# Designing a minibinder against a transcriptional regulator from Bacilli

Target, a transcriptional regulator from Bacilli: MKQKQYAKIIREKRKALGWTQKELAEKIFSTQQAVARWENSVTEPNLESLTALSKALGVPVSHFLDEEMVEAEEDFLTLYRSLSPHDRERTIDYMKLLKKQESERNNFFTY

Starting binder: MSEEERERNRELAKIELDAIQILANNPSVPKERKIRYLRGVIRETEIPMVREFAEILLGEVRSQ

Computed backbone of the complex, before any changes:
């Protein structure tokens, strides 16, 4: 099983500080179970949790992030509003097409 | 958008995250300056993760 960047960093830094998972959890107002799940790559910490981990462990938030965790895309509404009226309509039409295709797939699997 | 462009955008986002955190955690920067800076980031950034992080840090700074 491939270890996620956040899981590696949490475990390594926690151990370097001499803390148990429970002790780390207490410092970040979380649970031992949450810390264990993060360290085993079972769940992904949200940005609020990463911020608390960053403070407790002395590691920049960016160091916990794998490429797929980095949200660098513009806000959908901001991008949509920047489009011409014509392109807005095309965007809506494409979303409707995708939704229809999704519905057809779901119906197929109910048989 | 090319994969190279997507990778560049992710790298730029990480640089912004680092810059915001460095300023917010700098004990030599007055609390009011941190607040003004973070509010500016929230207003101006087009990157959702950067906005969310700046909002989190702003809350922490204001609670000190």
């Amino acid at each position: 099983m491939k270890q996620k960047q956040y899981a590696k960093i949490i475990r390594e830094k926690r151990k370097a500080l001499g803390w148990t998972q429970k002790e780390l959890a207490e410092k970040i107002f979380s649970t031992q179970q949450a810390v264990a799940r993060w360290e085993n790559s079972v769940t992904e910490p949200n940005l609020e949790s990463l911020t608390a981990l960053s403070k407790a462990l002395g590691v920049p938030v960016s160091h916990f992030l794998d490429e797929e965790m980095v949200e660098a895309e513009e806000d959908f509404l901001t991008l949509y509003r920047s489009l011409s009226p014509h392109d807005r309509e095309r965007t809506i039409d494409y979303m409707k097409l995708l939704k229809k295709q999704e519905s057809e797939r779901n119906n197929f699997f109910t048989y | 958008m090319s994969e190279e462009e997507r990778e560049r955008n992710r790298e730029l986002a990480k640089i912004e995250l680092d810059a915001i955190q460095i300023l917010a955690n700098n004990p030599s920067v007055p609390k009011e300056r941190k607040i003004r800076y973070l509010r500016g980031v929230i207003r101006e950034t087009e990157i959702p993760m950067v906005r969310e992080f700046a909002e989190i840090l702003l809350g922490e700074v204001r609670s000190q």

All structures and binding outcomes described here are computed predictions, not laboratory measurements.

## 1. R10->K + E46->Q + E52->M

With R10->K + E46->Q + E52->M, computed binding goes down sharply from the starting design, which serves as the reference. There, binder R10 rests against target E67 and V70, loop residue E46 lies near the like-charged target E74, and E52 in helix 3 touches target L47. The variant cannot be placed reliably on the target, so its new contacts are unknown and no edit can be singled out.

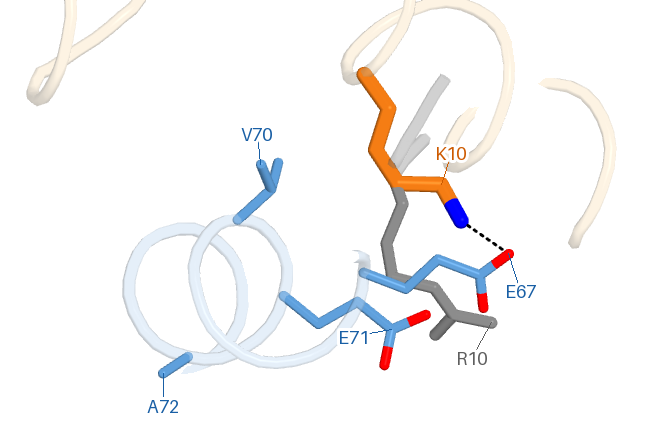
R10->K beside target E67, V70, E71 and A72, with the old side chain gray, the new one orange and target residues blue. The close-ups each come from a single predicted structure, whose polar contacts are dashed; the text follows the consensus of the predictions, so the two can differ.

## 2. E16->A + I22->S + E46->R

The variant E16->A + I22->S + E46->R is less likely to bind, by the model. Binder E16 and I22, in helix 1, have no stable contact to lose, and arginine at 46 could in principle turn repulsion from target E74 into attraction. The binding mode becomes uncertain, however, and the contacts do not explain the decline.

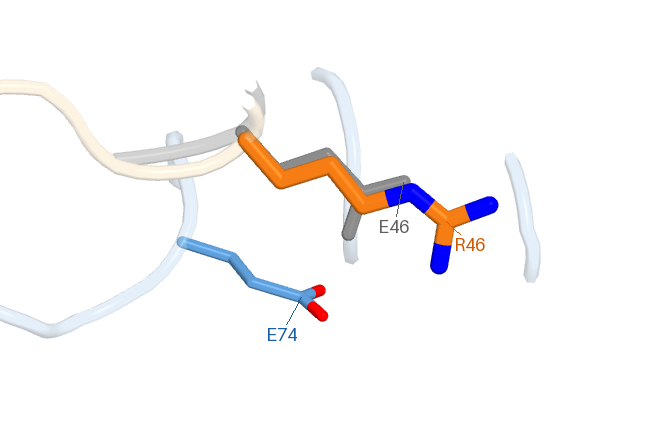
E46->R near target E74, with the variant laid onto the reference pose.

## 3. E46->R + F53->I + E60->K

Predicted binding is weaker for E46->R + F53->I + E60->K. In the reference, binder F53 in helix 3 sits against target L47, T51 and V61, while E60 only grazes T51. The variant has no dependable placement. A smaller, branched isoleucine may cover this largely nonpolar patch less well, although the accompanying charge reversals could also be responsible.

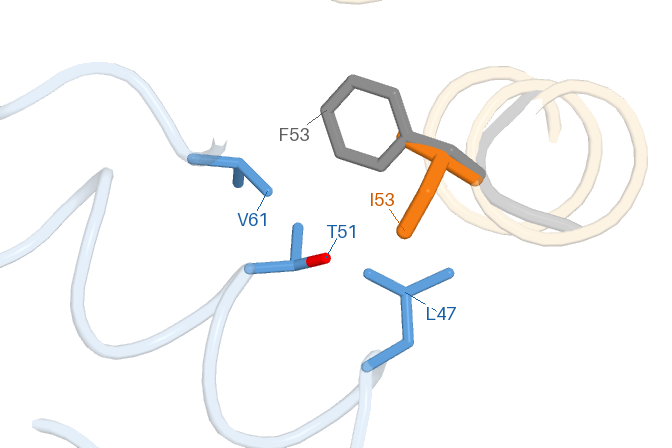
F53->I beside target L47, T51 and V61, with the variant laid onto the reference pose.

## 4. I15->K + L17->M + M49->I

The modelled interface improves greatly with I15->K + L17->M + M49->I, and this variant becomes the reference. Binder L17 in helix 1 only brushed target L65, whereas the longer, flexible methionine lies against it. In helix 3, M49 touched target V70 and E71, and its isoleucine replacement joins M17 on L65. Position 15 stays clear of the target. Elsewhere, binder R6 gains salt bridges to target E71 and D75, while Q21 loses contact with target P60.

Nonpolar side chains converging on L65, together with the new charge pairing, plausibly account for the gain, though the edits cannot be credited separately.

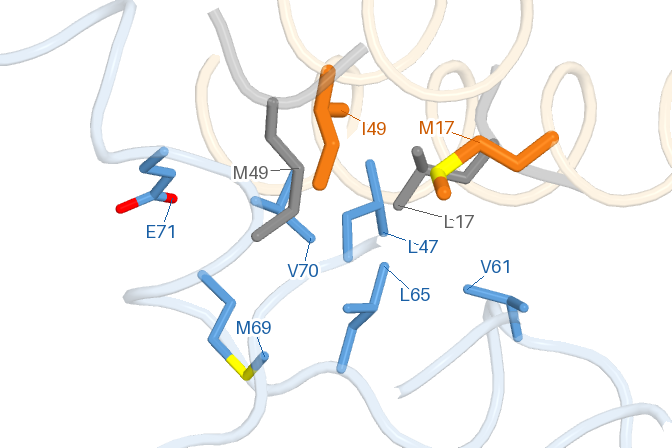
M49->I and L17->M among target L47, V61, L65, M69, V70 and E71.

## 5. K14->P + F53->M

K14->P + F53->M is predicted to bind more weakly than the new reference. Binder K14 lies against target S62, which proline scarcely reaches. Methionine at 53 keeps target L47 and V61 but gives up T51, and binder R10 slips off target V70. The thinner contact may explain the decline, as may proline's tendency to distort a helix, since it lacks a backbone NH for hydrogen bonding.

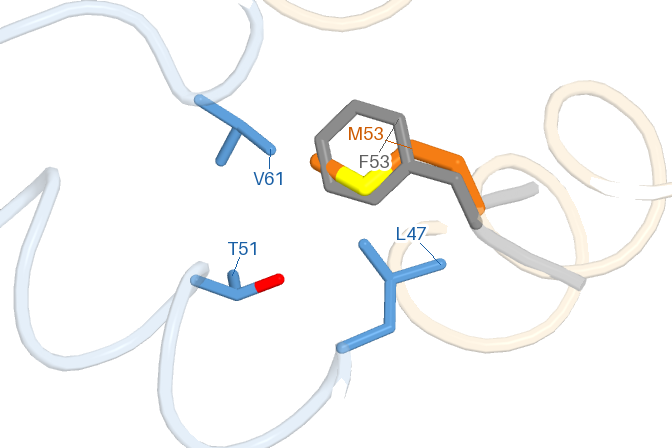
F53->M beside target L47, T51 and V61.

## 6. E52->D + F53->V + E60->V

With E52->D + F53->V + E60->V, the modelled interface deteriorates severely, and no trustworthy arrangement of the complex emerges. All three edits shorten side chains in binder helix 3. In the reference, E52 touches target L47 close to the like-charged E73, F53 covers L47, T51 and V61, and E60 forms a salt bridge with target K55. Aspartate retains the unfavorable charge, while the valines can supply neither the ring's surface nor the salt bridge, so the costs probably add up.

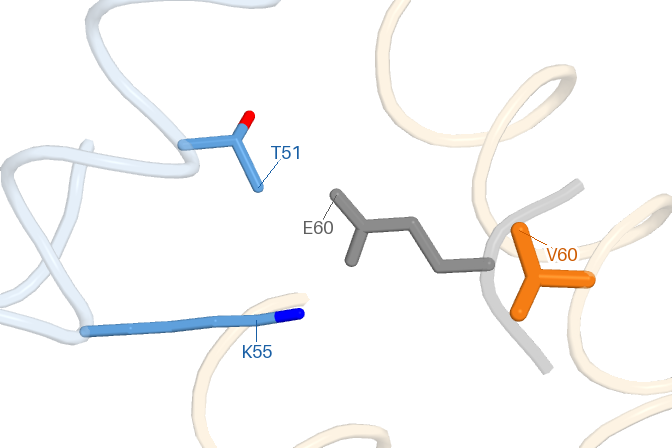
E60->V near target T51 and K55, with the variant laid onto the reference pose.

## 7. N25->E + E52->R

Computed binding goes up with N25->E + E52->R, and both edits are carried into the reference. Arginine at binder position 52 keeps the contact with target L47 and also lies along target E73, forming a salt bridge where like charges previously met. Its long hydrocarbon stem and positive tip suit a site with a leucine beside a glutamate. Binder E25 makes only glancing contact with target S54 and K55, where N25 had none that lasted. The charge reversal is the likelier cause, but it is not tested alone.

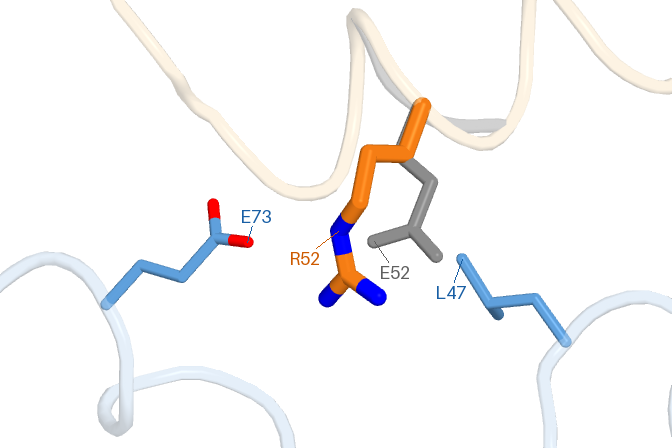
E52->R beside target L47 and E73.

## 8. M17->A + I49->Y + E60->A

M17->A + I49->Y + E60->A is far less likely to bind, by the model, and its position on the target is unresolved. In the reference, binder M17 and I49 share target L65, I49 also touches V70, and E60 pairs with target K55. The alanines remove reach and charge, and tyrosine may be too bulky for the space beside L65.

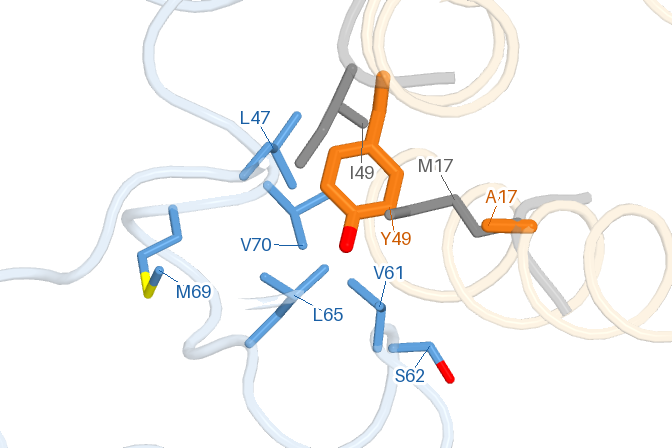
I49->Y and M17->A among target L47, V61, S62, L65, M69 and V70, with the variant laid onto the reference pose.

## 9. R10->K + R52->N

Predicted binding is much weaker with R10->K + R52->N. In the reference, binder R10 lies across target E67, V70 and E71 and forms salt bridges with both glutamates, whereas lysine merely touches E67. Asparagine at 52 keeps target L47 but loses E73, and binder R6 loses its salt bridge to target D75. Both helices thus surrender charge pairs, which may contribute to the drop without showing that any one pair is essential.

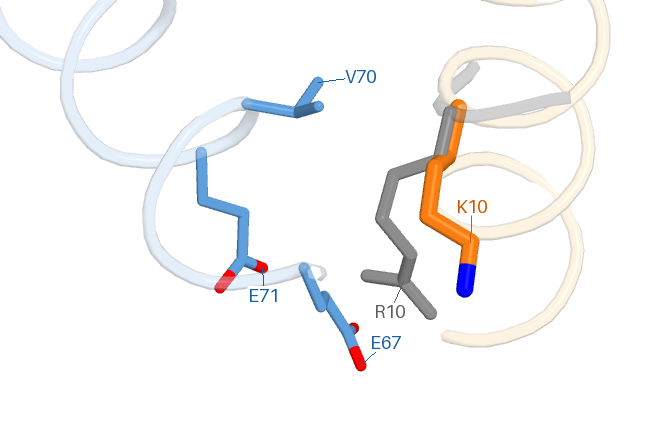
R10->K beside target E67, V70 and E71.

## 10. R10->K + F53->Y + I56->V

R10->K + F53->Y + I56->V leaves computed binding essentially unchanged, and the reference is retained. Binder K10 lacks the arginine's salt bridges and only skims target L65, E67 and V70. Tyrosine at 53 preserves the phenylalanine's contacts with target L47 and V61, while valine at 56 keeps target E48 but no longer reaches L47. The salt bridges from binder R6 to D75 and R52 to E73 also disappear, as does binder P48's contact with E73.

In exchange, binder A13, Q21 and I49 settle against target V70, V61 and L47, respectively. This new packing may offset the losses. Lysine at 10 is therefore tolerable in at least one setting.

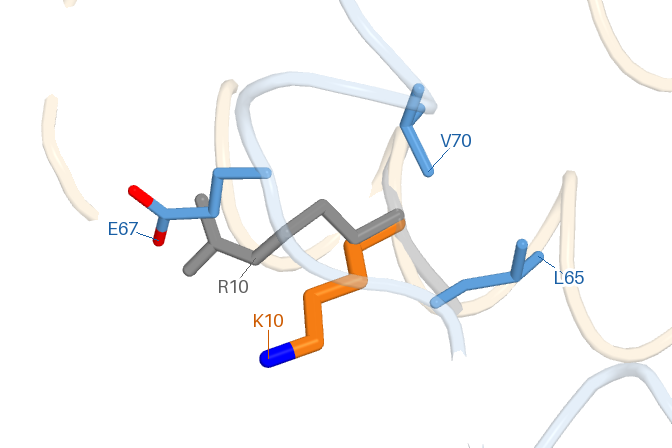
R10->K near target L65, E67 and V70, with the reference binder laid onto the new pose.

## 11. Q21->E + I49->Y + E60->A

Computed binding goes down steeply for Q21->E + I49->Y + E60->A, and the model settles on no clear complex. Binder Q21 hydrogen-bonds to target S54 and the backbone of V61. Glutamate has a similar shape but cannot donate a hydrogen bond as the amide does. The other edits again put a bulky ring near target L65 and V70 and remove the partner of K55. That pair also occurs in variant 8, so it may be enough to cause the loss.

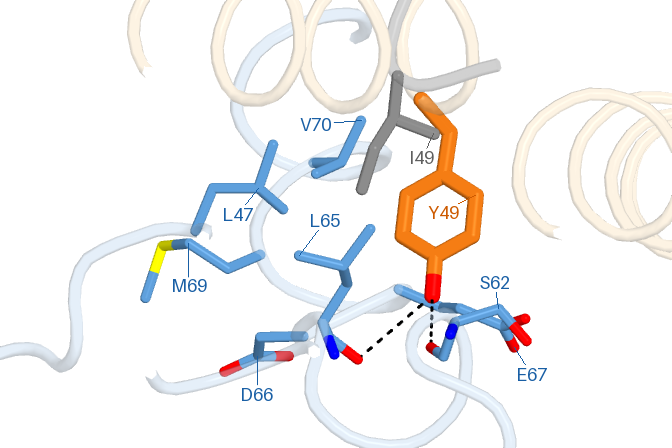
I49->Y among target L47, S62, L65, D66, E67, M69 and V70.

## 12. A13->Q + E25->A + I49->R

The modelled interface deteriorates markedly with A13->Q + E25->A + I49->R. Binder Q13 grazes target L65 as well as the V70 that alanine brushed, and A25 loses the faint contact with target S54 and K55. Arginine at 49 keeps L65, gives up V70 and forms a salt bridge with target E73. Meanwhile, binder R52 loses its own bridge to E73, P48 leaves that residue, and R10 no longer rests on target E71. The new arginine seems to compete for a partner already in use while disturbing nonpolar packing.

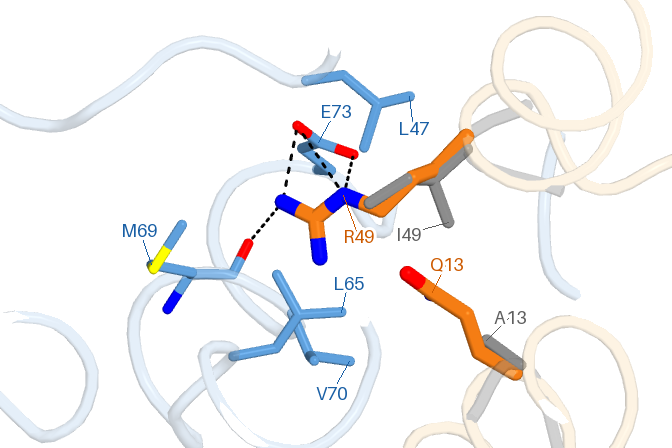
I49->R and A13->Q among target L47, L65, M69, V70 and E73, with the reference binder laid onto the new pose.

## 13. R6->K + R10->G + R52->M

R6->K + R10->G + R52->M is predicted to bind far more weakly. Binder K6 touches target E71 without the arginine's salt bridges to E71 and D75. Glycine at 10 abandons target E67 and E71 and hardly meets V70, and methionine at 52 keeps target L47 but loses E73. Binder P48 also leaves E73, and binder E3 approaches the like-charged E67. A new contact between binder K14 and target L65 apparently cannot make up for such broad losses along the acidic surface, and glycine may also loosen helix 1.

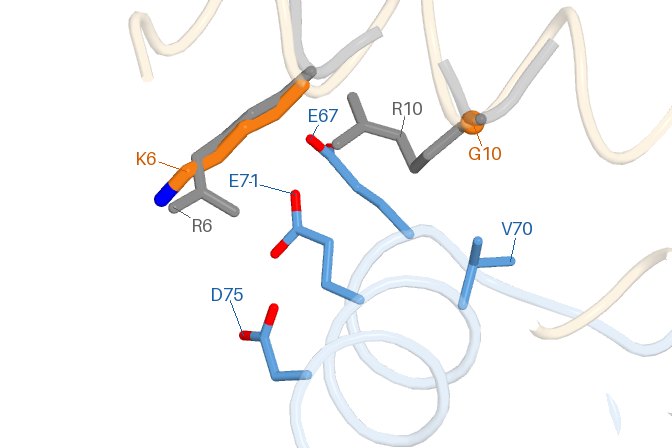
R10->G and R6->K beside target E67, V70, E71 and D75.

## 14. E44->K + I47->H + R62->K

Predicted binding is stronger with E44->K + I47->H + R62->K, which becomes the reference. Binder positions 44, in helix 2, and 62, in helix 3, make no lasting target contact before or after. In the loop, H47 lightly touches target E74, where isoleucine had no stable partner. These contacts do little to explain the gain. A more positive binder may suit the acidic surface, but variants 2 and 3 show that added positive charge is no guarantee.

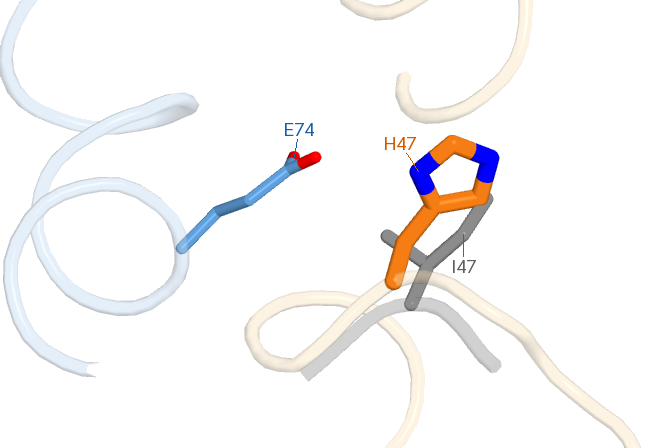
I47->H near target E74.

## 15. L12->Y + K14->S + Q21->E

With L12->Y + K14->S + Q21->E, the binder is much less likely to bind, by the model, and cannot be positioned with confidence. Binder L12 makes no persistent target contact. K14, however, lies against target S62 and V70 and hydrogen-bonds to the backbone of L65, a span that serine is probably too short to cover. Glutamate at 21 again puts the hydrogen bonds to target S54 and V61 at risk.

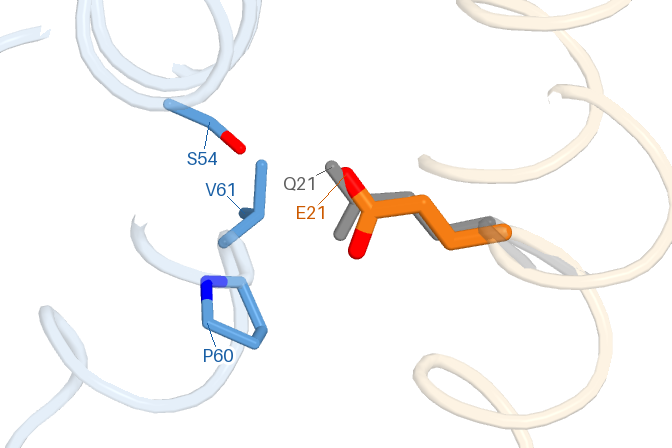
Q21->E near target S54, P60 and V61, with the variant laid onto the reference pose.

## 16. R10->P + F53->A

For R10->P + F53->A, computed binding goes down heavily, leaving no well-defined complex. Proline cannot reproduce binder R10's salt bridges to target E67 and E71 or its reach across V70, and it may kink helix 1. Alanine at 53 removes the ring that covers target L47 and V61. Both contacting helices are probably compromised at once.

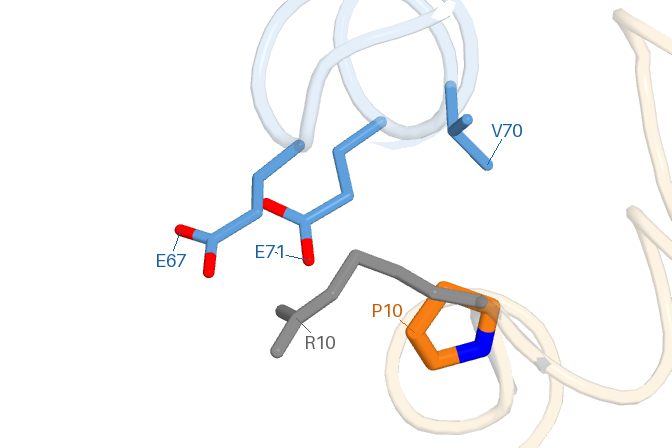
R10->P near target E67, V70 and E71, with the variant laid onto the reference pose.

## The final design and what the target favors

The best design is variant 14, which combines the edits of variants 4, 7 and 14. It has a confidently modelled interface and is predicted to bind far more tightly than the starting binder.

Final binder: MSEEERERNRELAKKEMDAIQILAENPSVPKERKIRYLRGVIRKTEHPIVRRFAEILLGEVKSQ

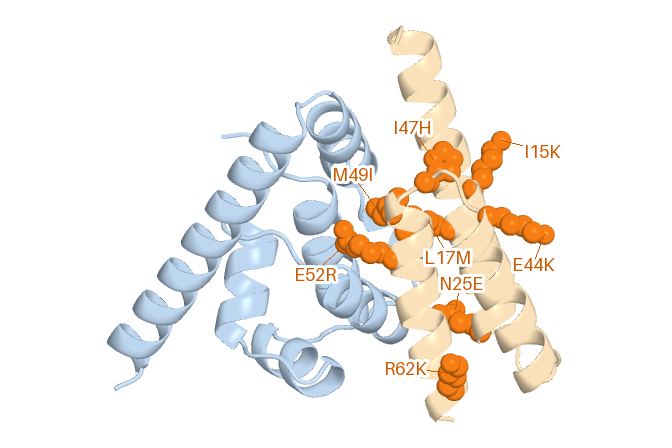
The whole final complex, with the target pale blue, the binder pale orange and side chains that differ from the start shown as orange spheres.

The predictions favor nonpolar packing flanked by complementary charges, supplied mainly by binder helices 1 and 3. Position 53 appears to need an aromatic ring against target L47 and V61, with phenylalanine retained and tyrosine tolerated. Binder I56 adds contact with target L47, E48 and T51, M17 covers L65, I49 meets V70, and P48 rests on E73, E74 and L77.

Around this core, the model favors arginines at binder positions 6, 10 and 52, facing target E71 and D75, E67 and E71, and E73, respectively. Some of these salt bridges seem dispensable when other packing compensates. Binder E60 complements target K55. Hydrogen bonds come from binder K14 to the backbone of target L65, from D18 to target S62, and from Q21 to target S54 and the V61 backbone.

Because the edits always come in groups, the warnings are inferences. The predictions argue against proline or glycine in the contacting part of helix 1, short side chains at 14 and 17, glutamate at 21, tyrosine or arginine at 49, an acidic residue at 52, and loss of the ring at 53.